Changing an antibody Fv against bacterial pyroglutamyl-peptidase I

The starting design was an antibody Fv that sat across an extended loop of bacterial pyroglutamyl-peptidase I, making most of its contacts through the heavy chain. All structures and outcomes here were computed, and no affinity was measured.

Target: APFLKTPRGPPPAGRAAPPPPRGRPPPPPPETRPDIVVCAGQAGGRPDITVERLAINLDDARIPDAAGAEPIDEPIVPGGPAAYFSTLPVKACVAAVRAAGLPASVSHTAGTFVCNHVFYGLAHLIATELPGLRGGFVHVPYAPEQVVDRAQPSLPVTAVTRALCEIAVTAAHTRTDIRAAGGTTH

Starting design: VH: EVQLVESGAEVKKPGSSVKVSCMASGGTFINLQFSWVRQAPGQGLEWMGGIAPYRDTTNYAQKFQGRVTITADASTSTVYMELSSLRSEDTAVYYCARVDIQEDPNRATRAMDVWGQGTTVTVSS VL: QSALTQPASLSGSPGQSITISCSGSSSNIGRSNYVSWYQQHPGKAPKLIIYDVSERPSGVSDRLSGSKSGTTASLTISGLQAEDEADYYCSSIEKGRRDVFGGGTKLTVL

Structure prediction before any mutation:
């Protein structure tokens, strides 16, 4: 399956280790360096950087994709678990972004379309094929130029890039997440 | 800031195949989705097909079904369109385009918002 | 023949308003709001100017507006300027979830 082994999103912020089975040679290491994948996507309308905790085994699309698919209540992996938790230290990552002066929170839904699909697929790959890999998904707001004449929240690409770097660094240095309140009521 | 750069012009003989490449930059490839659109000289735009790499799926216009294959290679961030059994009427400019597909609470977006520069394919004996 | 019908050509004078029609059916424009418009200057790739029937991408002039009624979409250009001289294409999604383009309209500014 063509899952992301490298960070995604317009700016290259986090760095995943090169994926060994996808035909890319690994970097010259150290061999014990943790492989981390941080995928990113845009969630227009959100005011902050959101580090996703949960991927669910569900496609439920409101619009057709470029190949015309509009799945409704279909599993991403038939027979797979209902959900996976991120293997990133999501609370530590949020704390690091906030310490850098940028807004961030833990999110408990990556939606039910492309971003959640990619996240679930990554988590499933980690769970079934690549048990040394850690990974997760980060949603970013609109860029200001996307919403110049609309009343929507935004963050500049430079701020988003910095946030993604903080997340990648924090994930690389943190194996056990911090204990801090990060739940939501909705 | 997604940018699309297509491969160079091709001259082909009837009955052969052509494979045009489209390299994407400025985004995470697995989340990008693409269409291929062609334009014969003096003619309008013609949708050929689309690809959704996140699901590894494609869909083709009926006119091209059986002759066109659209593929993606995430390791090189490249989308390909291969058209077989070429005829003189396949002479055209071939564009790749990113399909912007977003949902927000108040609207849904589906549009070809970023285009490659186009690849001219000439089919002549 | 295209599933979306546009006039082949239109002309207008600087400062006027002009409307380009895109006639479809219940299987495309009448079915959904995934209607977009593209502007193409000679020798250039198409450029998205309207999406979701009436929304403008960042950087597109508010002189351009879109609408639809029933199975017909419309692009209106007010305050016509020389740079508006181009080919214009509408696009929609057809049943079977395939995209379709209109035949295109050559707009001339006299």
């Amino acid at each position: 399956a063509p899952f992301l082994k490298t960070p995604r999103g317009p700016p290259p912020a986090g760095r995943a280790a090169p994926p060994p089975p996808r035909g890319r040679p690994p970097p010259p290491p150290p061999e014990t360096r943790p492989d981390i994948v941080v995928c990113a996507g845009q969630a227009g309308g959100r005011p902050d950087i959101t580090v996703e905790r949960l991927a669910i085994n569900l496609d439920d699309a409101r619009i057709p994709d470029a190949a015309g698919a509009e799945p409704i209540d279909e599993p991403i992996v038939p027979g797979g678990p209902a959900a996976y938790f991120s293997t990133l230290p999501v609370k530590a990552c949020v704390a690091a972004v906030r310490a850098a002066g940028l807004p961030a929170s833990v999110s408990h839904t990556a939606g039910t379309f492309v971003c959640n699909h990619v996240f679930y697929g990554l988590a499933h790959l980690i769970a079934t094929e690549l048990p040394g890999l850690r990974g997760g998904f980060v949603h970013v707001p609109y860029a200001p130029e996307q919403v110049v004449d609309r009343a929507q929240p935004s963050l500049p690409v430079t701020a988003v890039t910095r946030a993604l770097c903080e997340i990648a660094v924090t994930a690389a240095h943190t194996r056990t997440d911090i204990r801090a309140a990060g739940g939501t009521t909705h | 800031e997604v940018q699309l750069v297509e491969s160079g012009a091709e001259v082909k003989k009837p009955g052969s195949s052509v494979k045009v490449s489209c390299m994407a930059s400025g985004g995470t490839f697995i989340n990008l989705q693409f269409s291929w659109v062609r334009q014969a000289p003096g003619q309008g735009l013609e949708w050929m097909g689309g690809i959704a790499p996140y699901r590894d799926t494609t869909n083709y216009a009926q006119k091209f079904q059986g002759r066109v294959t659209i593929t993606a290679d995430a390791s090189t961030s490249t989308v390909y369109m291969e058209l077989s059994s070429l005829r003189s009427e396949d002479t055209a400019v071939y564009y790749c385009a990113r399909v912007d597909i977003q949902e927000d609470p108040n609207r849904a977006t589906r549009a070809m918002d970023v285009w490659g520069q186009g690849t001219t394919v000439t089919v002549s004996s | 023949q295209s599933a979306l019908t546009q006039p082949a050509s239109l002309s207008g004078s600087p400062g006027q308003s002009i409307t380009i029609s895109c006639s479809g059916s219940s299987s495309n424009i009448g079915r959904s709001n995934y209607v977009s418009w593209y502007q193409q200057h000679p020798g250039k790739a198409p450029k998205l100017i309207i999406y979701d029937v009436s929304e403008r991408p960042s950087g597109v002039s508010d002189r351009l507006s879109g609408s639809k009624s029933g199975t017909t979409a419309s692009l209106t250009i007010s305050g016509l300027q020389a740079e508006d001289e181009a080919d214009y294409y509408c696009s929609s999604i057809e049943k079977g979830r395939r995209d379709v383009f209109g035949g295109g309209t050559k707009l001339t500014v006299l």

Numbering is sequential along each chain. CDR-H3 lay along the target loop from Arg62 to Ala66 and reached target Phe113 and Tyr142. CDR-H2 met target Asp59, Asp65 and the helix bearing Val114 and His117, while CDR-H1 touched the strand at target Ala40. The light chain covered target Pro64 and reached Glu70 and Glu145. Each design was compared with its parent, the best design up to that point.

1. The first design changed heavy-chain Ile51 to Val, heavy-chain Arg110 to Leu and light-chain Ser58 to Asp. Ile51 had only grazed the target, Arg110 had hydrogen-bonded to the backbone of target Pro64 and Asp65, and Ser58 to that of Glu145. The prediction was for a worse binder, so the parent stayed. In a shifted pose, Leu110 and Asp58 merely packed against target Pro64 and Glu145. Leucine cannot replace arginine's hydrogen bonds, and aspartate brought one acid near another, so either may have cost something.

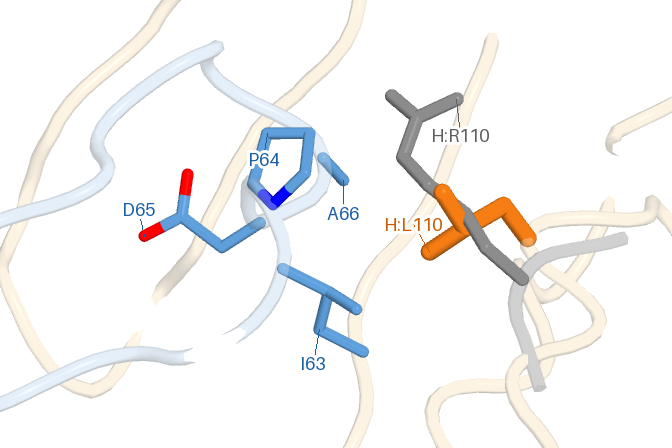
Heavy-chain Arg110 to Leu beside target Pro64 and Asp65, with the old side chain gray, the new one orange and target residues blue. Only one of the repeated predictions is pictured each time, with dashes for its possible hydrogen bonds; only those that persist from model to model count as bonds in the text.

2. Heavy-chain Thr28, hydrogen-bonded to the backbone of target Arg8, became Met, and light-chain Arg97, salt-bridged to target Glu70, became Ala. Following these changes, the Fv was expected to bind about as tightly as the parent, which was retained. The pose moved, with Met28 against target Cys39 and Ala40, and Ala97 against Pro64 and Gly68. Either the lost polar contacts were worth little or the new packing made up for them.

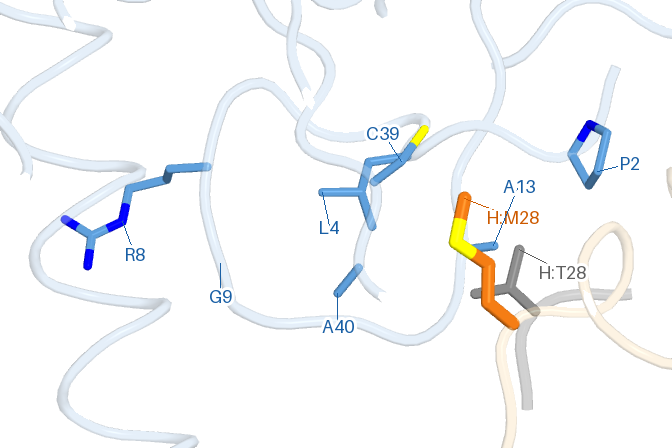
Heavy-chain Thr28 to Met, with target Arg8, Cys39 and Ala40.

3. Three heavy-chain changes came together: Ile30 to Leu, Asn31 to Ala and Ile101 to Leu. Ile30 had packed on target Val118, Asn31 had hydrogen-bonded to the Ala40 backbone, and Ile101 had lain against Ile63, Asp65, Ala66 and Phe113. With these changes, predicted binding came out stronger, and this design became the parent. Leu30 and Ala31 hardly reached the target, Leu101 kept its predecessor's partners except Ala66, and heavy-chain Arg55 gained target Pro71. The contacts did not explain the gain, though leucine, branching farther from the backbone, may have fitted better between target Ile63 and Phe113.

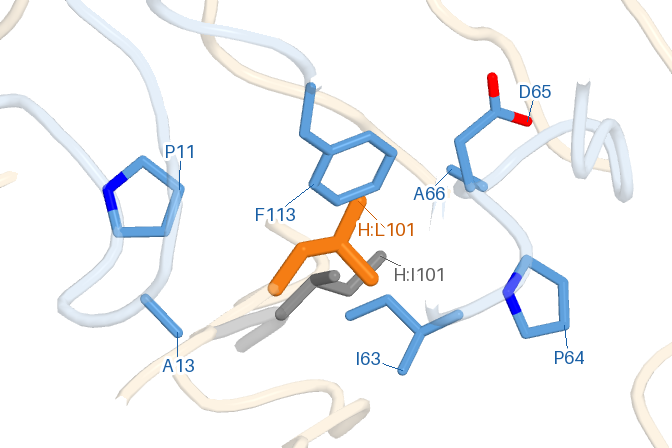
Heavy-chain Ile101 to Leu among target Ile63, Asp65, Ala66 and Phe113.

4. Heavy-chain Thr28, now hydrogen-bonded to the backbone of target Ala40, went to Trp, and light-chain Arg56, which brushed target Asp149, went to Leu. In this variant the modelled interaction was weakened, and both changes were dropped. Trp28 packed on target Cys39, Val118 and Phe137 as the pose shifted, while Leu56 found no stable partner. The new hydrophobic contact perhaps failed to repay the loss of a hydrogen bond and of a positive charge near an acid.

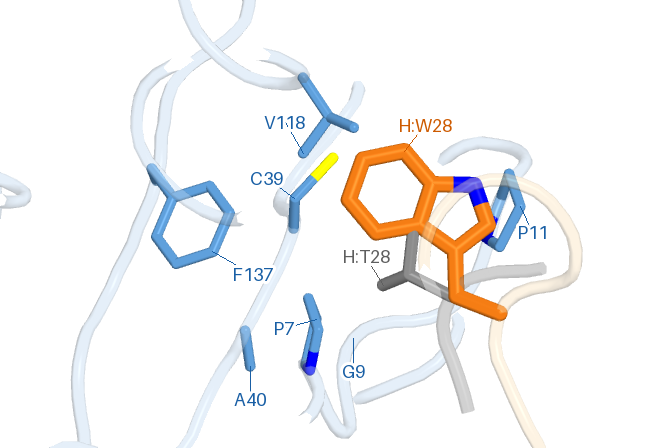
Heavy-chain Thr28 to Trp near target Cys39, Val118 and Phe137.

5. The next design changed heavy-chain Gly27 to Asn, Tyr54 to Lys and Ala108 to Leu. Gly27 had no steady contact and Ala108 only skimmed target Arg62 and Ile63, whereas Tyr54 had packed on and hydrogen-bonded to both Asp65 and His117, also touching Val114. This was predicted to be a far worse binder and was discarded. The Fv shifted, Asn27 grazed target Ala40, and Leu108 pressed on Arg62 and Ile63. Lys54 still reached target Val114 and His117 but made neither hydrogen bond, a plausible cause, although crowding by Leu108 could have contributed.

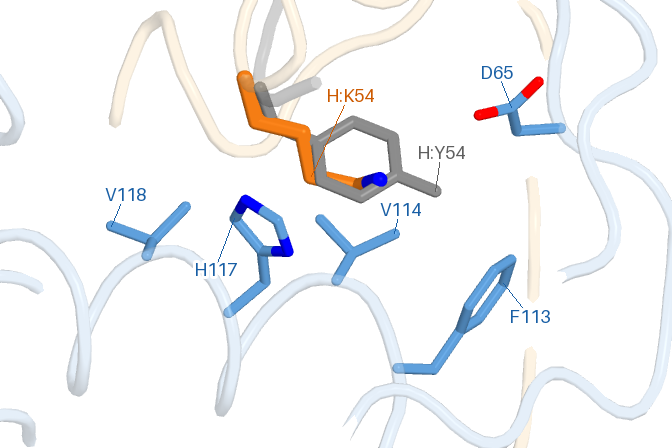
Heavy-chain Tyr54 to Lys, with target Asp65, Val114 and His117.

6. Heavy-chain Thr28 became Ser, light-chain Ser58 became Thr and light-chain Arg97 became Glu. Their polar partners had been the target's Ala40 backbone, Glu145 backbone and Glu70 side chain, respectively. Following these changes, the Fv was expected to bind less tightly, and the parent stood. In the altered pose, Ser28 bonded to the backbone of target Ala13 instead, Thr58 kept the serine's contacts, and Glu97 sat close to target Glu70. Since alanine at light-chain 97 had been tolerated in design 2, repulsion seemed a likelier culprit than the missing salt bridge.

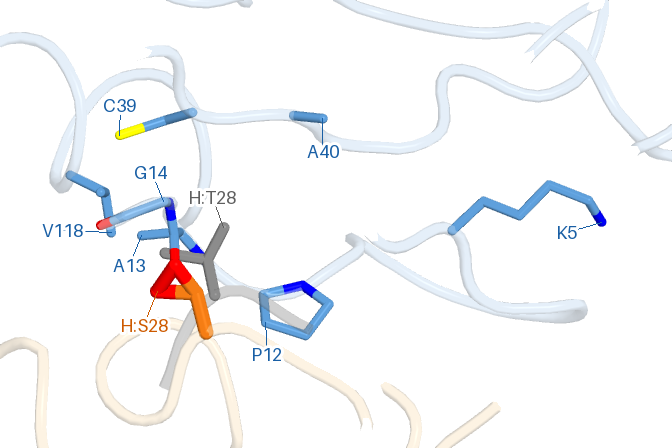
Heavy-chain Thr28 to Ser, with target Ala13 and Ala40.

7. Heavy-chain Ala52 to Pro and Tyr54 to Leu were combined with light-chain Tyr34 to Leu. Ala52 had rested on target Asp65, Tyr54 had bridged Asp65 and the helix, and Tyr34 had covered Ile63 and Pro64. Computed binding came out weaker than for the parent, which remained in place. The pose changed, and Pro52 added target Ala67, but Leu34 lost Pro64 and Leu54 only packed on His117 and Val118. As with lysine at heavy-chain 54, the link to target Asp65 was gone, suggesting that tyrosine's ring and hydroxyl mattered.

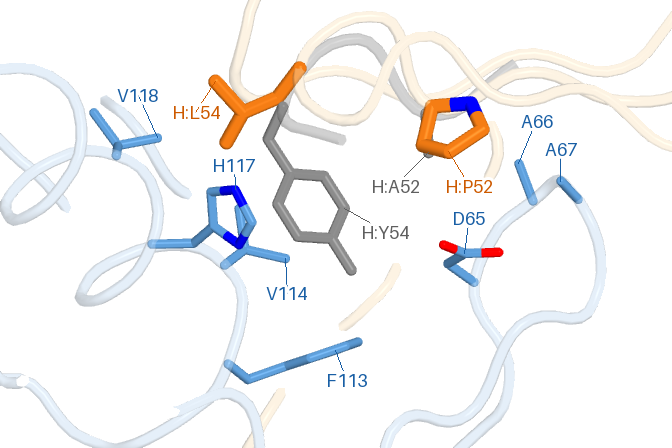
Heavy-chain Tyr54 to Leu and Ala52 to Pro, with target Asp65, Ala67, His117 and Val118.

8. Heavy-chain Gly26, with no steady contact, went to Glu, and heavy-chain Gly50, at the edge of target Ala66 and Ala67, went to Pro. In this variant the predicted interaction was about preserved, and the parent was kept. Glu26 found no partner, while Pro50 packed on both alanines. As the pose adjusted, heavy-chain Asn59 and Arg110 gained hydrogen bonds to the target backbone, but heavy-chain Ala52, Arg55 and Leu101 lost packing. These gains and losses may have cancelled.

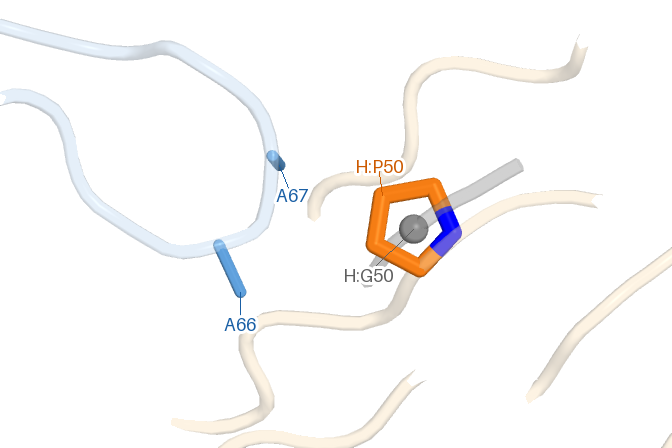
Heavy-chain Gly50 to Pro beside target Ala66 and Ala67.

9. Heavy-chain Thr57 became Tyr and heavy-chain Glu103 became Met. Thr57 had scarcely touched target Ala67, while Glu103 had hydrogen-bonded to the Arg62 backbone and packed on Arg62 and Phe113. The prediction was for a much worse binder, and neither change was kept. With the Fv displaced, Tyr57 reached target Ala69 and Met103 packed on Arg62, Ile63 and Phe113. Losing a hydrogen bond and an acid beside target Arg62 was a plausible cause, though the bulky tyrosine could also have been responsible.

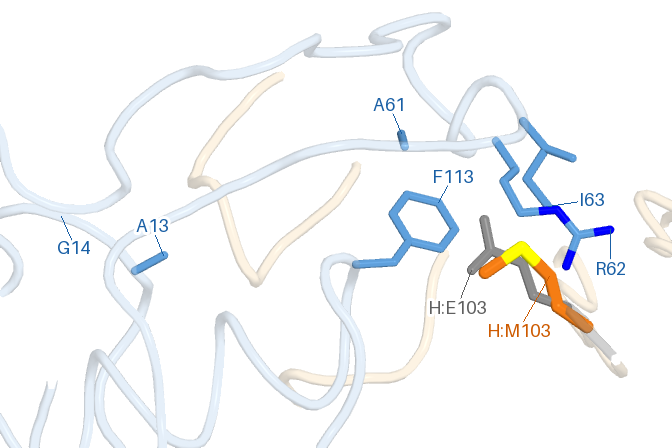
Heavy-chain Glu103 to Met, with target Arg62, Ile63 and Phe113.

10. Here heavy-chain Gly50 went to Leu, Arg55 to Asn and Leu101 to Phe. Gly50 had lain just off target Ala66 and Ala67, Arg55 had salt-bridged Asp59 and packed on Pro71, and Leu101 had met Ile63, Asp65 and Phe113. Following these changes, the Fv was expected to bind far less tightly, so the parent stayed. The complex could not be modelled reliably, leaving no contacts to interpret. Two larger side chains may have crowded the target loop, and asparagine could not supply the salt bridge.

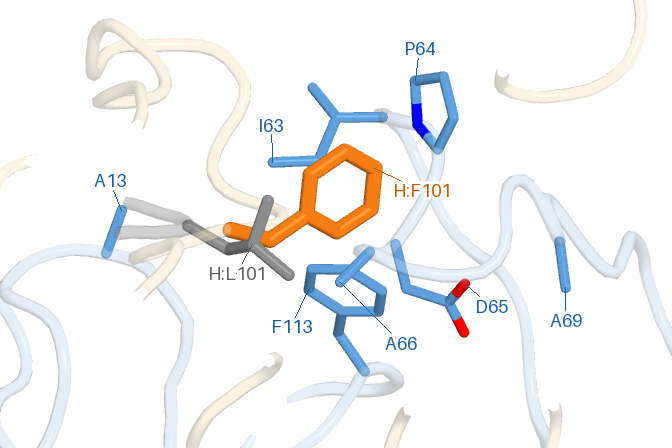
Heavy-chain Leu101 to Phe laid onto the parent's pose, with target Ile63, Asp65 and Phe113.

11. Heavy-chain Gln33, which packed on target Ala66 and hydrogen-bonded to its backbone, became Asn, and light-chain Ile93, on target Pro64, became Leu. With this pair, predicted binding came out stronger, giving a new parent. Both residues kept the same contacts in a shifted pose, so the reason was not evident. A shorter amide and a differently branched side chain may have let the target loop seat better, but neither was tested alone.

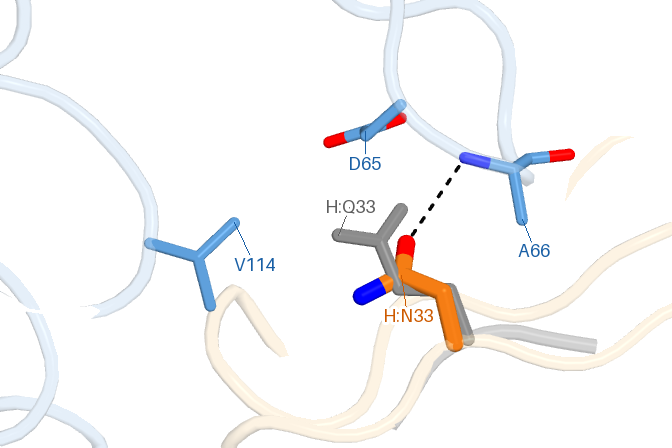
Heavy-chain Gln33 to Asn, with target Asp65, Ala66 and Val114.

12. Heavy-chain Thr28 went to Val, Pro53 to Tyr and Gln102 to His. Thr28 had packed on target Cys39 and bonded to the Ala40 backbone, Pro53 had no steady contact, and Gln102 had hydrogen-bonded to Gln42. In this variant the modelled interaction was greatly weakened, and the parent was retained. The pose shifted, taking Val28 to target Leu4, Tyr53 to Arg24 and His102 to a hydrogen bond with Tyr142. Both hydrogen bonds to the target's strands were lost, and removing the proline may also have loosened CDR-H2.

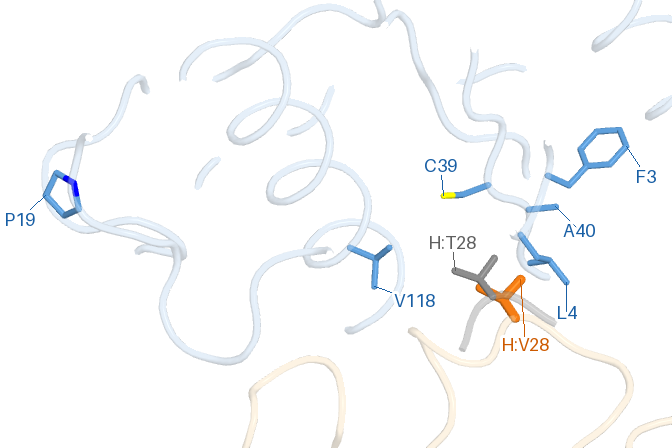
Heavy-chain Thr28 to Val, with target Leu4, Cys39 and Ala40.

13. Heavy-chain Ala31 was returned to Asn and heavy-chain Leu101 to Ile. Ala31 had lightly touched target Val114 and Val118, and Leu101 had packed on Ile63, Asp65 and Phe113. This was predicted to be a far worse binder and was set aside. Asn31 regained the backbone of target Ala40 and packed on Phe137, and Ile101 kept the leucine's partners. However, the pose shifted and heavy-chain Asp104 lost its hydrogen bond to target Arg62, so the restored contact may have come at the expense of CDR-H3.

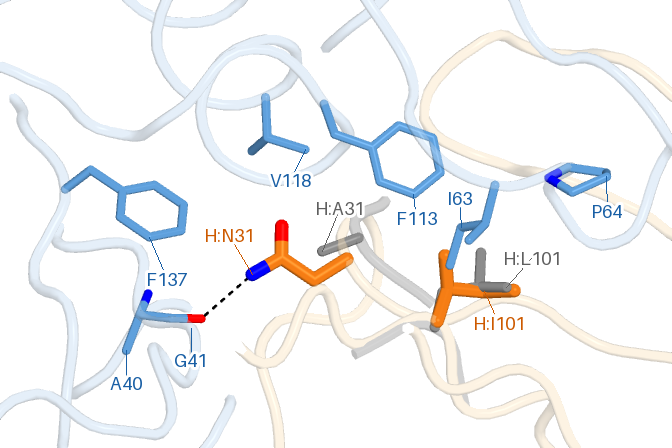
Heavy-chain Leu101 to Ile and Ala31 to Asn, with target Ala40, Ile63, Phe113 and Phe137.

14. Heavy-chain Leu30, by now against target Pro20 and Pro21, was returned to Ile, together with heavy-chain Leu101 to Ile at the Ile63 and Phe113 site. Following these changes, the Fv was expected to bind less tightly, and the parent stood. Ile30 moved to target Val118 in a shifted pose, while Ile101 again kept the same partners. Both reversals to Ile101 had fared poorly, which suggested a preference for leucine without isolating it.

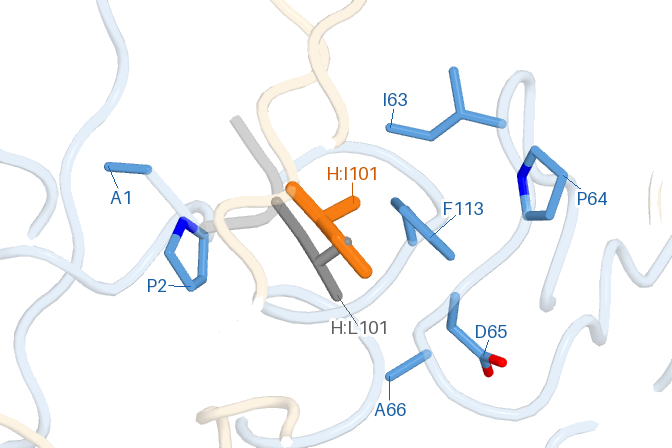
Heavy-chain Leu101 to Ile, with target Ile63, Asp65 and Phe113.

The best overall was design 11, predicted to bind better than the start and modelled with a confident interface. It carried heavy-chain Leu30, Ala31, Asn33 and Leu101, and light-chain Leu93.

Final design: VH: EVQLVESGAEVKKPGSSVKVSCMASGGTFLALNFSWVRQAPGQGLEWMGGIAPYRDTTNYAQKFQGRVTITADASTSTVYMELSSLRSEDTAVYYCARVDLQEDPNRATRAMDVWGQGTTVTVSS VL: QSALTQPASLSGSPGQSITISCSGSSSNIGRSNYVSWYQQHPGKAPKLIIYDVSERPSGVSDRLSGSKSGTTASLTISGLQAEDEADYYCSSLEKGRRDVFGGGTKLTVL

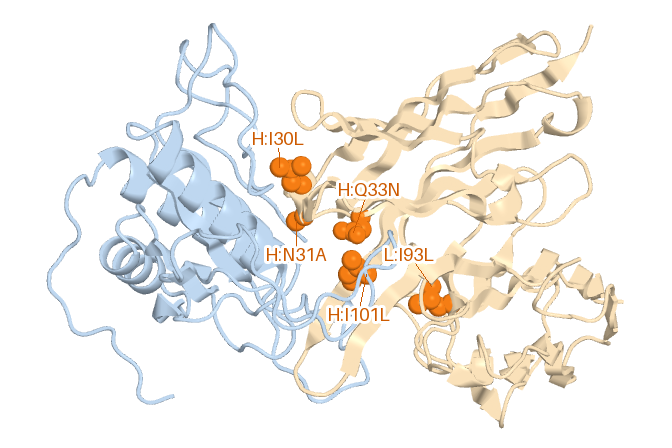
The final complex, with the target pale blue, the binder pale orange and side chains that differ from the start as orange spheres.

The predictions favored a close fit around the target loop from Arg62 to Ala67. That meant leucine at heavy-chain 101 against target Ile63 and Phe113, light-chain Tyr34 and Leu93 over target Pro64, and polar groups for the loop's backbone from heavy-chain Asn33, Glu103, Asp104 and Arg110. Alongside these, they favored heavy-chain Tyr54 bridging target Asp65 and His117, heavy-chain Arg55 paired with target Asp59, and heavy-chain Thr28 and Gln102 bonded to the target's strands. Small residues at heavy-chain 31 and 50 suited the models, whereas the salt bridge from light-chain 97 appeared dispensable.

They disfavored acids beside target Glu70 or Glu145, large side chains at heavy-chain 50 and 101, and trading the hydrogen bonds of heavy-chain 54, 103 or 110 for packing alone. Because changes always came in groups, each of these preferences remained an inference.